Researcher: The target is the CRISPR-associated endoribonuclease Cas2 from Vibrio: MVSHSAEDPLMSREHYVICYDISERQTRYRVEKALLGYGERVQYSVFECRLTTGQFFALRHELRRWLEDGDRVNYFRLCLHCQRRRLTQGAMVAWQSQPFDYID

The starting minibinder is: GPEEILLGAADFHTPRGGLRVLFLRTRTEDRIIFRARIRRGDEPEPREEEEYSFPISEYDLDDPEDRRELEEEDRRAREFFREFVDFERRLDAQ

Backbone model:
């Protein structure tokens, strides 16, 4: 019998849009680096991520430990209905994937 | 108005005393809302709620594709709360 970890491949991935407002540069960098592990930047302070529920709780817990007063992170789960109606305008994927814009 | 239904309760022994989770469902005109309410050990009523909800107002229950999507959202809601409990138990074990 094959044992499954917390990242069981049979677990559903949910689609999240994650928006943040973080003033401190080092905190913002840590948040951005964490989000890149699960998805892509679609705007300066907005990511689209695919997360299992276990990953979502772990991510949220981890970010909570870094955030300070005045910082905000909003997690918007797109239900299946909303995913079918999502619209993108412009060449967002191309300009958002330019690595040289990524500052340490 | 919307009626909250208790779907169940679970109690877990943890190193910090215990974890009691109540699973609730509410249906409004527009949404089905699943919630978890948590009480830990001997803490005086710290209430931690998790929510998983999805729209229902635009679905046609006579359409088989819409019924499958609603069933899938319900399955995902149940998975969400299983994972929530698992995560909280792991956090308590640290």
């Amino acid at each position: 019998m094959v044992s499954h970890s917390a990242e069981d491949p049979l677990m559903s991935r949910e689609h999240y849009v994650i928006c943040y407002d973080i003033s401190e540069r080092q905190t913002r960098y840590r948040v951005e680096k964490a989000l890149l592990g699960y998805g892509e930047r679609v705007q300066y302070s907005v990511f689209e991520c695919r997360l299992t529920t276990g990953q979502f709780f772990a991510l949220r817990h981890e970010l909570r430990r870094w955030l300070e007063d005045g910082d905000r992170v909003n997690y918007f789960r797109l239900c299946l209905h909303c995913q079918r109606r999502r619209l993108t305008q412009g060449a967002m994927v191309a300009w958002q994937s330019q690595p040289f814009d990524y500052i340490d | 108005g919307p009626e909250e239904i208790l779907l169940g309760a679970a109690d877990f022994h943890t190193p910090r005393g215990g974890l009691r989770v109540l699973f609730l469902r509410t249906r409004t005109e527009d949404r089905i809302i699943f919630r978890a309410r948590i009480r830990r050990g001997d803490e005086p009523e710290p209430r931690e709620e998790e929510e998983y909800s999805f729209p229902i107002s635009e679905y046609d229950l006579d359409d088989p594709e819409d019924r499958r999507e609603l069933e899938e959202e319900d399955r995902r809601a149940r998975e969400f709360f299983r994972e929530f409990v698992d995560f909280e138990r792991r956090l308590d074990a640290q």

Modeller: Every structure here is computed, and every binding outcome is inferred from those structures rather than measured.

Researcher: Binder Glu50 forms a salt bridge with target Arg60, while its strand neighbour Glu51 has no steady contact. Does a variant with isoleucine in place of Glu50 and threonine in place of Glu51 bind less or more avidly?

Modeller: Far more avidly, by prediction, so it becomes the baseline for further substitutions. The pose shifts: Ile50 rests against target Phe56, Arg60 and Tyr75, while Thr51 touches target Phe76 and forms backbone hydrogen bonds with Tyr75 and Arg77. Together they probably cover a hydrophobic patch and favor strand pairing.

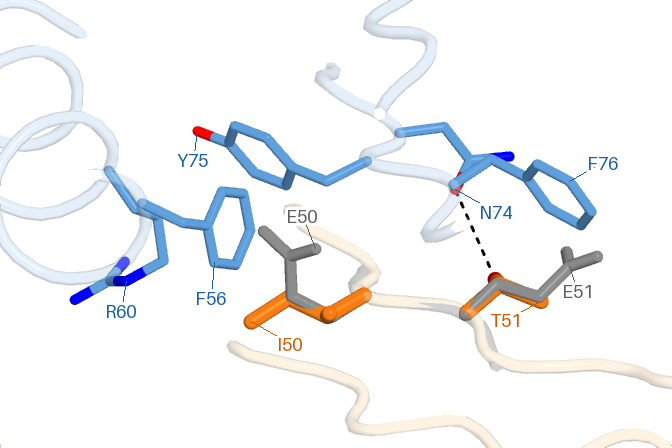
Isoleucine and threonine in place of Glu50 and Glu51, with old side chains gray, new ones orange, and target residues including Phe56, Arg60 and Tyr75 blue. These views use one predicted model apiece and draw its polar contacts as dashes; only those that persist from model to model count as bonds in the text.

Researcher: Binder loop residue Arg16 hydrogen-bonds to target Arg65's backbone, and binder strand residue Ile38 touches target Arg60. How would lysine in place of Arg16 and leucine in place of Ile38 change engagement?

Modeller: They greatly weaken predicted engagement, leaving no reliable pose. Even conservative substitutions may lose the necessary reach or shape.

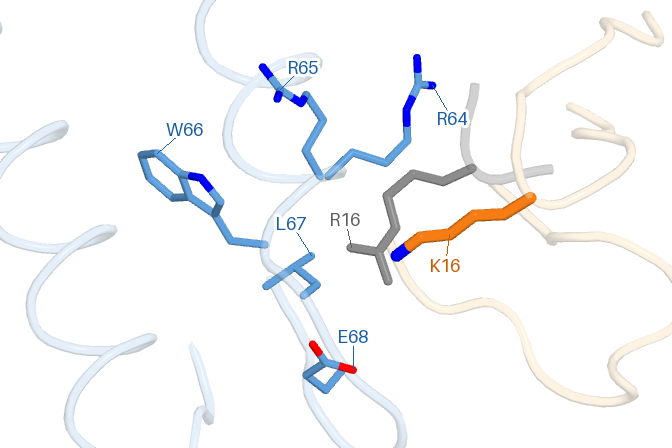
Lysine in place of Arg16, near target Arg64, Arg65 and Trp66.

Researcher: Binder Thr51 pairs with the target strand, and nearby Ser53 grazes target Cys79. What follows from isoleucine in place of Thr51 and leucine in place of Ser53?

Modeller: Predicted binding becomes much weaker, with no convincing placement. The larger side chains may crowd the paired strands.

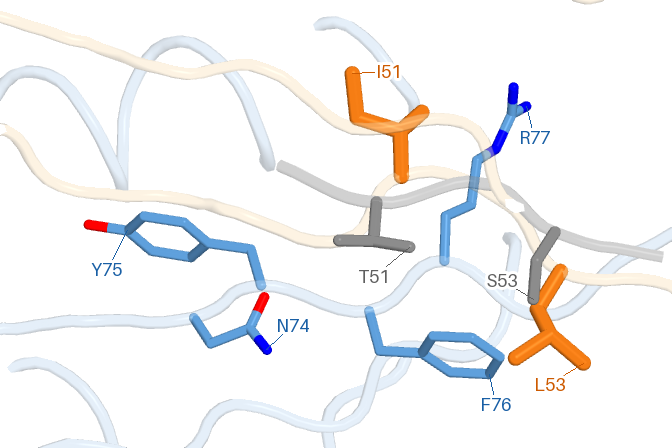
Isoleucine and leucine in place of Thr51 and Ser53, with target Tyr75, Phe76 and Arg77.

Researcher: Binder Pro46, in a loop, nestles against target Arg64, Leu67, Glu68 and Asp71. Binder Glu48 bridges target Arg60 and Arg64 and hydrogen-bonds to Tyr75. Would asparagine in place of Pro46 and tyrosine in place of Glu48 hold more firmly?

Modeller: No, far less firmly in the prediction, and the pose is uncertain. Removing an acid from between arginines is a plausible cost, as is loosening the loop.

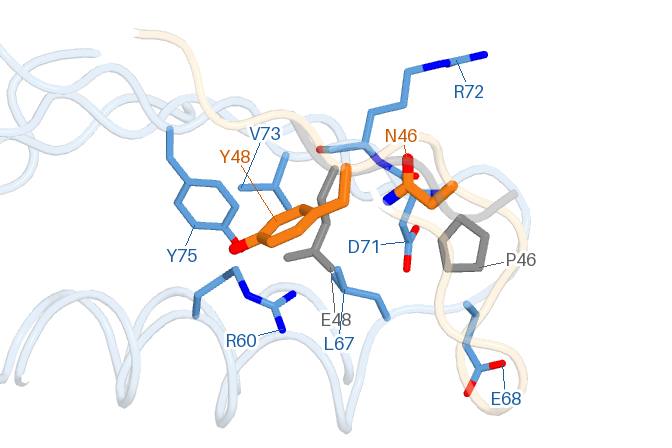
Asparagine and tyrosine in place of Pro46 and Glu48, with target Arg60, Leu67 and Tyr75.

Researcher: Binder Glu49 pairs through its backbone with target Val73 and Tyr75, and binder loop residue Tyr59 touches target His81. Tell me what alanine in place of each does to affinity.

Modeller: It sharply lowers predicted affinity, and no dependable complex emerges. Alanine can make the same backbone bonds, but may support the strand less well.

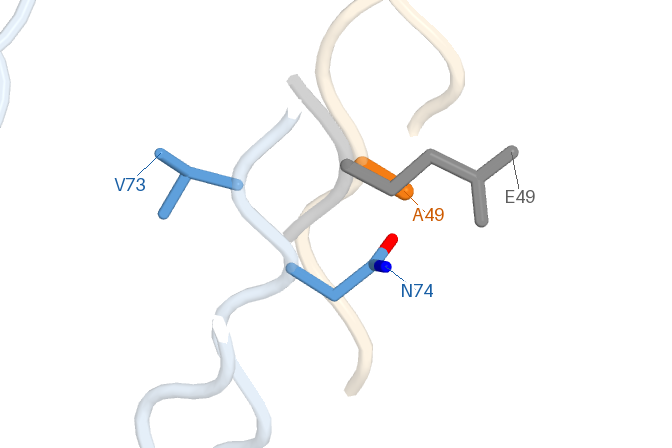
Alanine in place of Glu49, beside target Val73 and Asn74.

Researcher: At those same loop and strand contacts, is alanine in place of Pro46 with glutamine in place of Glu49 neutral?

Modeller: No, it is predicted to be very detrimental. Gln49 keeps the backbone pairing, but Ala46 only brushes target Arg72, suggesting that proline's packing is missed.

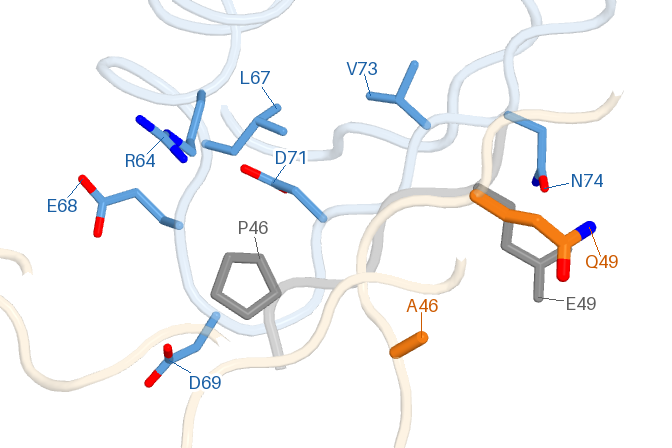
Alanine and glutamine in place of Pro46 and Glu49, with target Arg64, Leu67 and Val73.

Researcher: Binder strand residues Glu3 and Arg31 make no lasting target contact. With proline in place of Glu3 and glutamate in place of Arg31, is binding less or more avid?

Modeller: Much less avid, as modelled. Neither new residue engages, yet contacts with target Cys79 and His81 are lost elsewhere. Proline may distort its strand, an indirect effect the contacts cannot establish.

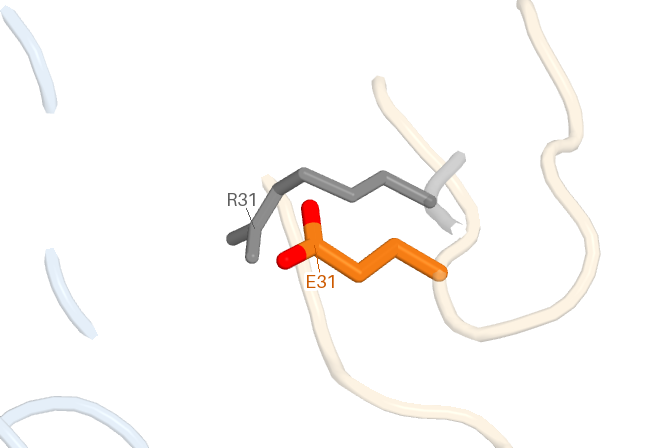
Glutamate in place of Arg31, with no target residue close enough to draw.

Researcher: Binder Arg47 makes backbone bonds with target Asp71 and Val73, and binder helix residue Phe87 touches target Phe57. How would tyrosine in place of Arg47 and isoleucine in place of Phe87 change engagement?

Modeller: They weaken predicted engagement. Tyr47 contacts target Arg64 and Leu67 and keeps the Val73 pairing, while Ile87 still touches target Phe57. Losing the target Asp71 bond and some packing by binder Ile38 and Glu48 may outweigh the gains.

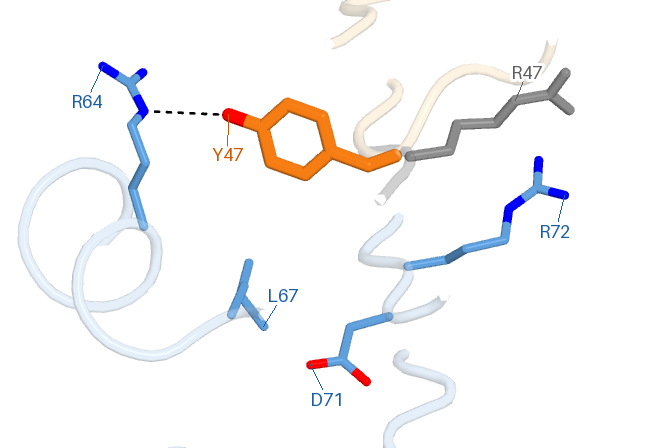
Tyrosine in place of Arg47, near target Arg64, Leu67 and Asp71.

Researcher: Binder Pro55 and Tyr59 both lean on target His81. What consequence do asparagine in place of Pro55 and threonine in place of Tyr59 have?

Modeller: Predicted binding is about unchanged, so the baseline stays. Neither new residue holds a contact, but the pose shifts and binder Asp66 forms a salt bridge with target Arg85, perhaps offsetting the losses.

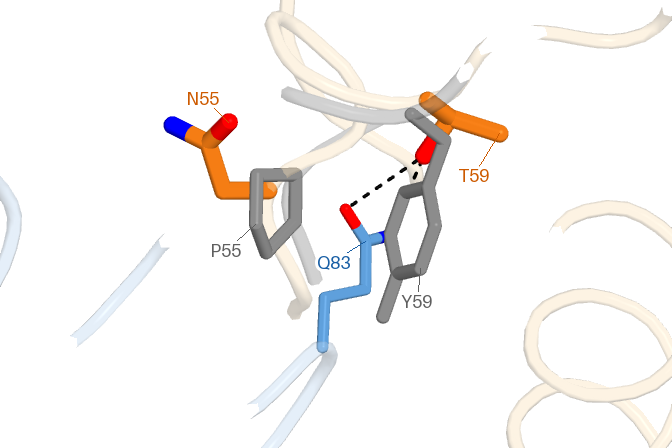
Asparagine and threonine in place of Pro55 and Tyr59, with target Gln83.

Researcher: Binder Glu48 reaches target Arg60 and Arg64, and binder Phe87 meets target Phe57. Would aspartate in place of Glu48 and proline in place of Phe87 give a firmer hold?

Modeller: No, the modelled hold is far weaker, with no trustworthy pose. Aspartate keeps the charge but may fall short, and proline probably disrupts the helix.

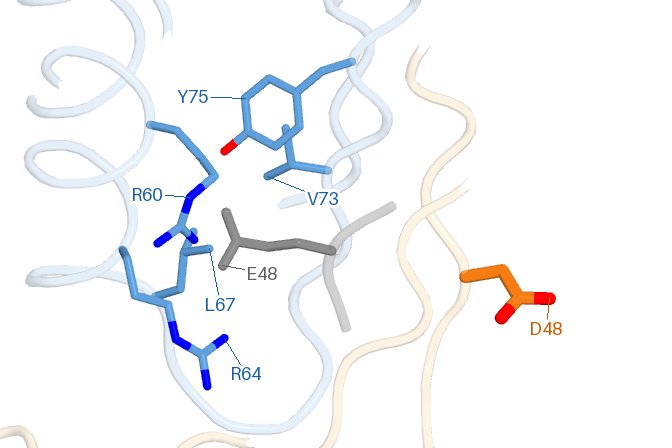
Aspartate in place of Glu48, with target Arg60, Arg64 and Tyr75.

Researcher: Binder Glu49 and Thr51 both pair with the target strand. What do histidine in place of Glu49 and tryptophan in place of Thr51 do to affinity?

Modeller: They lower expected affinity steeply, leaving the placement unresolved. Bulky rings may keep the backbones apart.

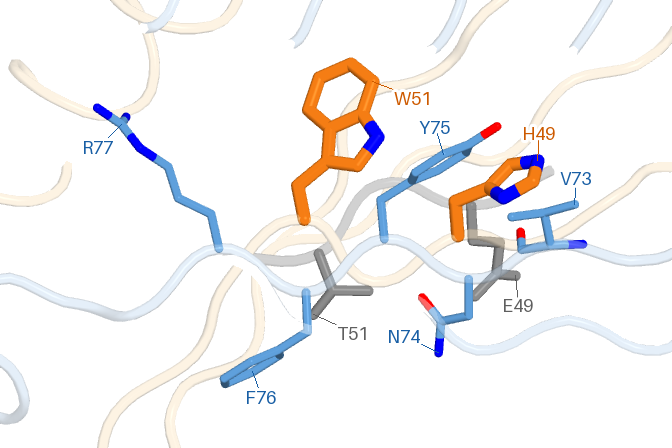
Histidine and tryptophan in place of Glu49 and Thr51, along target Val73 to Arg77.

Researcher: Binder Phe84 and Phe87 meet target Phe57, with the former also touching target Arg60. Is glutamine in place of Phe84 with isoleucine in place of Phe87 neutral?

Modeller: No, it is computed to be highly detrimental, with no clear pose. Ile87 kept its contact in an earlier variant, so suspicion falls on polar Gln84, though neither is tested alone.

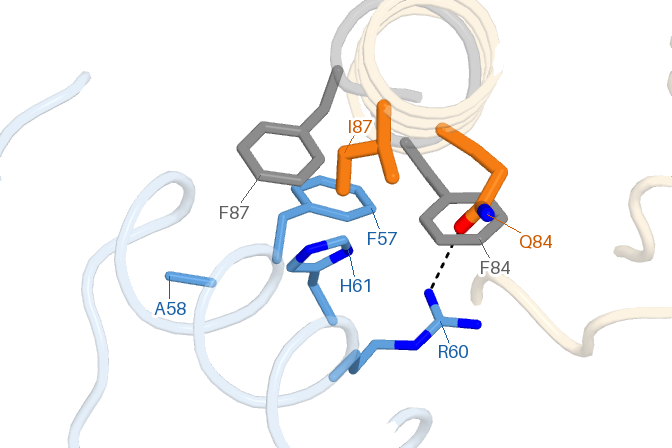
Glutamine and isoleucine in place of Phe84 and Phe87, near target Phe57, Arg60 and His61.

Researcher: Binder Pro46 sits against the target loop, while binder helix residue Arg76 pairs with target Glu14 and touches Leu80. Does alanine in place of Pro46 with tyrosine in place of Arg76 bind less or more avidly?

Modeller: Far less avidly, by prediction, without a settled arrangement. Losing the salt bridge may compound the loss of proline's packing.

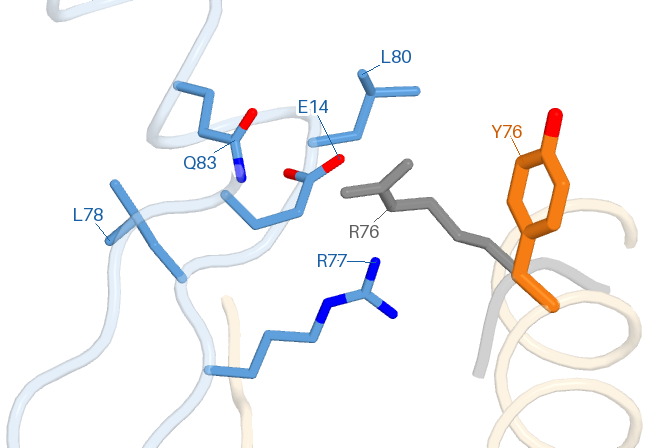
Tyrosine in place of Arg76, with target Glu14, Arg77 and Leu80.

Researcher: Binder Phe80 lies against target Thr53, Phe56, Phe57 and Arg77, and binder Phe84 shares target Phe57. How would glutamine in place of Phe80 and glycine in place of Phe84 change engagement?

Modeller: Modelled engagement weakens greatly, and no credible pose remains. Both rings are removed from a hydrophobic patch, and glycine may also loosen the helix.

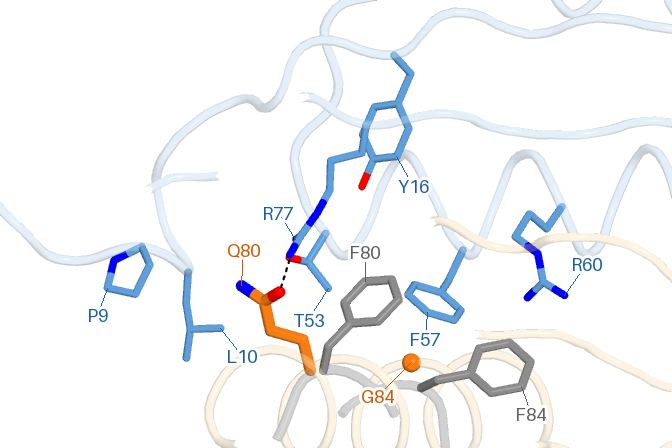
Glutamine and glycine in place of Phe80 and Phe84, with target Thr53, Phe57 and Arg60.

Researcher: Binder Ile50 covers target Phe56, Arg60 and Tyr75, while binder helix residue Asp92 has no stable contact. What follows from glutamate in place of Ile50 and leucine in place of Asp92?

Modeller: Predicted binding becomes much weaker. In a shifted pose, Glu50 only skims target Arg60, Leu92 stays unengaged, and binder Glu48 loses its bonds to target Arg60 and Tyr75. This suggests that position 50 needs a hydrophobic side chain despite the nearby arginine.

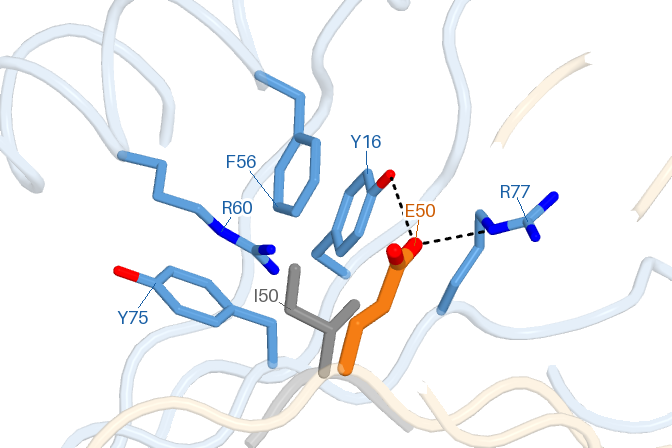
Glutamate in place of Ile50, near target Phe56, Arg60 and Tyr75.

Researcher: Binder strand residue Arg40 sits near the similarly charged target Arg64, and binder helix residue Glu72 grazes target Leu80. Would glutamate in place of Arg40 and isoleucine in place of Glu72 hold more firmly?

Modeller: Yes, more firmly in the prediction, and this variant becomes the baseline. Glu40 forms a salt bridge with target Arg64, while Ile72 still scarcely reaches target Leu80. Turning repulsion into attraction is a likely reason, although the substitutions are not separated.

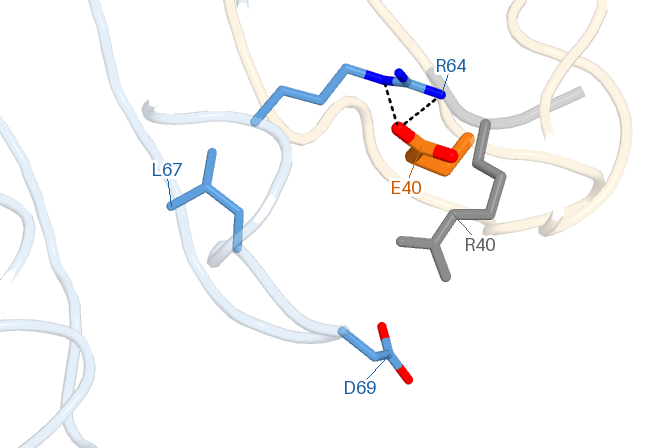
Glutamate in place of Arg40, near target Arg64, Leu67 and Asp69.

Researcher: Binder Glu40 and Glu48 now pair with target Arg64 and Arg60, respectively. Tell me what aspartate in place of Glu40 and arginine in place of Glu48 do to affinity.

Modeller: They lower computed affinity greatly, leaving the pose in doubt. Arg48 probably repels the target's arginines, and Asp40 may lack reach.

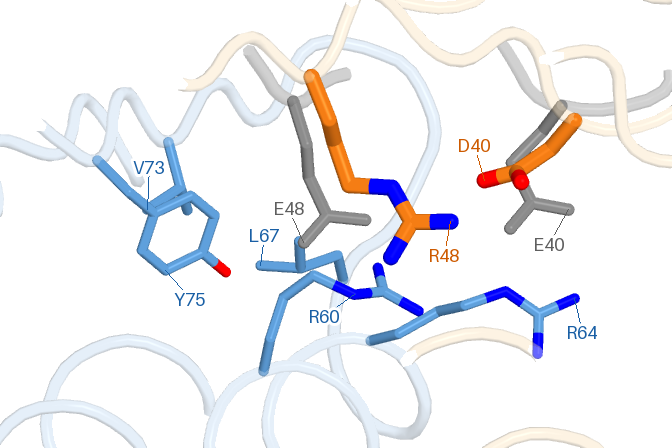
Aspartate and arginine in place of Glu40 and Glu48, with target Arg60, Arg64 and Tyr75.

Researcher: Binder Ile38 touches target Arg60, and binder loop residue Glu58 bonds with target His81 and Arg85. Is aspartate in place of Ile38 with serine in place of Glu58 neutral?

Modeller: No, it is predicted to be severely detrimental, with no well-defined complex. Aspartate probably cannot replace isoleucine's packing, and serine cannot form the salt bridge.

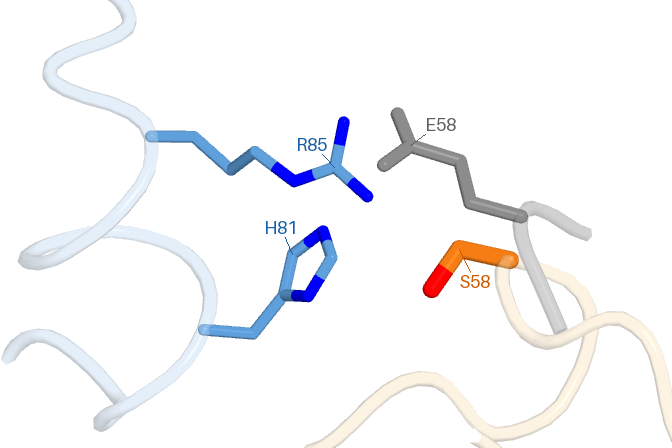
Serine in place of Glu58, with target His81 and Arg85.

Researcher: Which design ranks best overall?

Modeller: The variant carrying Glu40, Ile50, Thr51 and Ile72, whose predicted binding is far better than the start's: GPEEILLGAADFHTPRGGLRVLFLRTRTEDRIIFRARIREGDEPEPREEITYSFPISEYDLDDPEDRRELEIEDRRAREFFREFVDFERRLDAQ

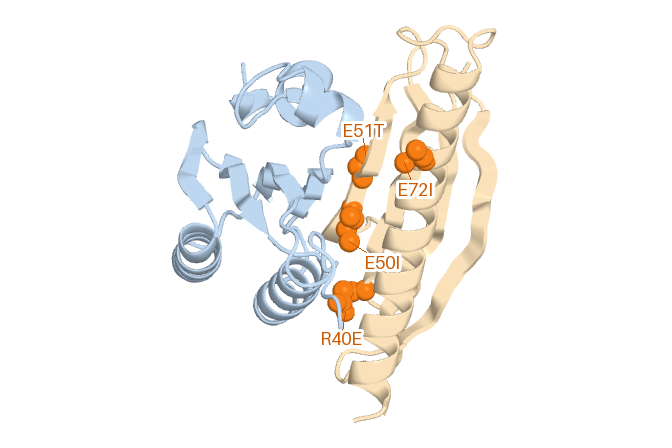
The final complex, with the target pale blue, the binder pale orange and side chains that differ from the start as orange spheres.

Researcher: What does this target want from a binder?

Modeller: The predictions favor a binder strand whose positions 47, 49 and 51 pair with the backbone of target Val73 to Arg77. Along it, they prefer hydrophobic Ile50 against target Phe56 and Tyr75 and a compact threonine at 51, with Pro46 leading into the strand. Binder glutamates at 40 and 48 complement target Arg64 and Arg60, with binder Ile38 packing alongside. On the binder helix, aromatic Phe80 and Phe84 cover the patch around target Phe57, and binder Arg76 pairs with target Glu14. Binder positions 55 and 59 appear more tolerant.

The predictions disfavor positive charge facing target Arg60 and Arg64, polar residues at the hydrophobic contacts, bulk at 51, and new prolines or glycines within strands or the helix. Because the substitutions come in pairs, each single-position preference remains an inference.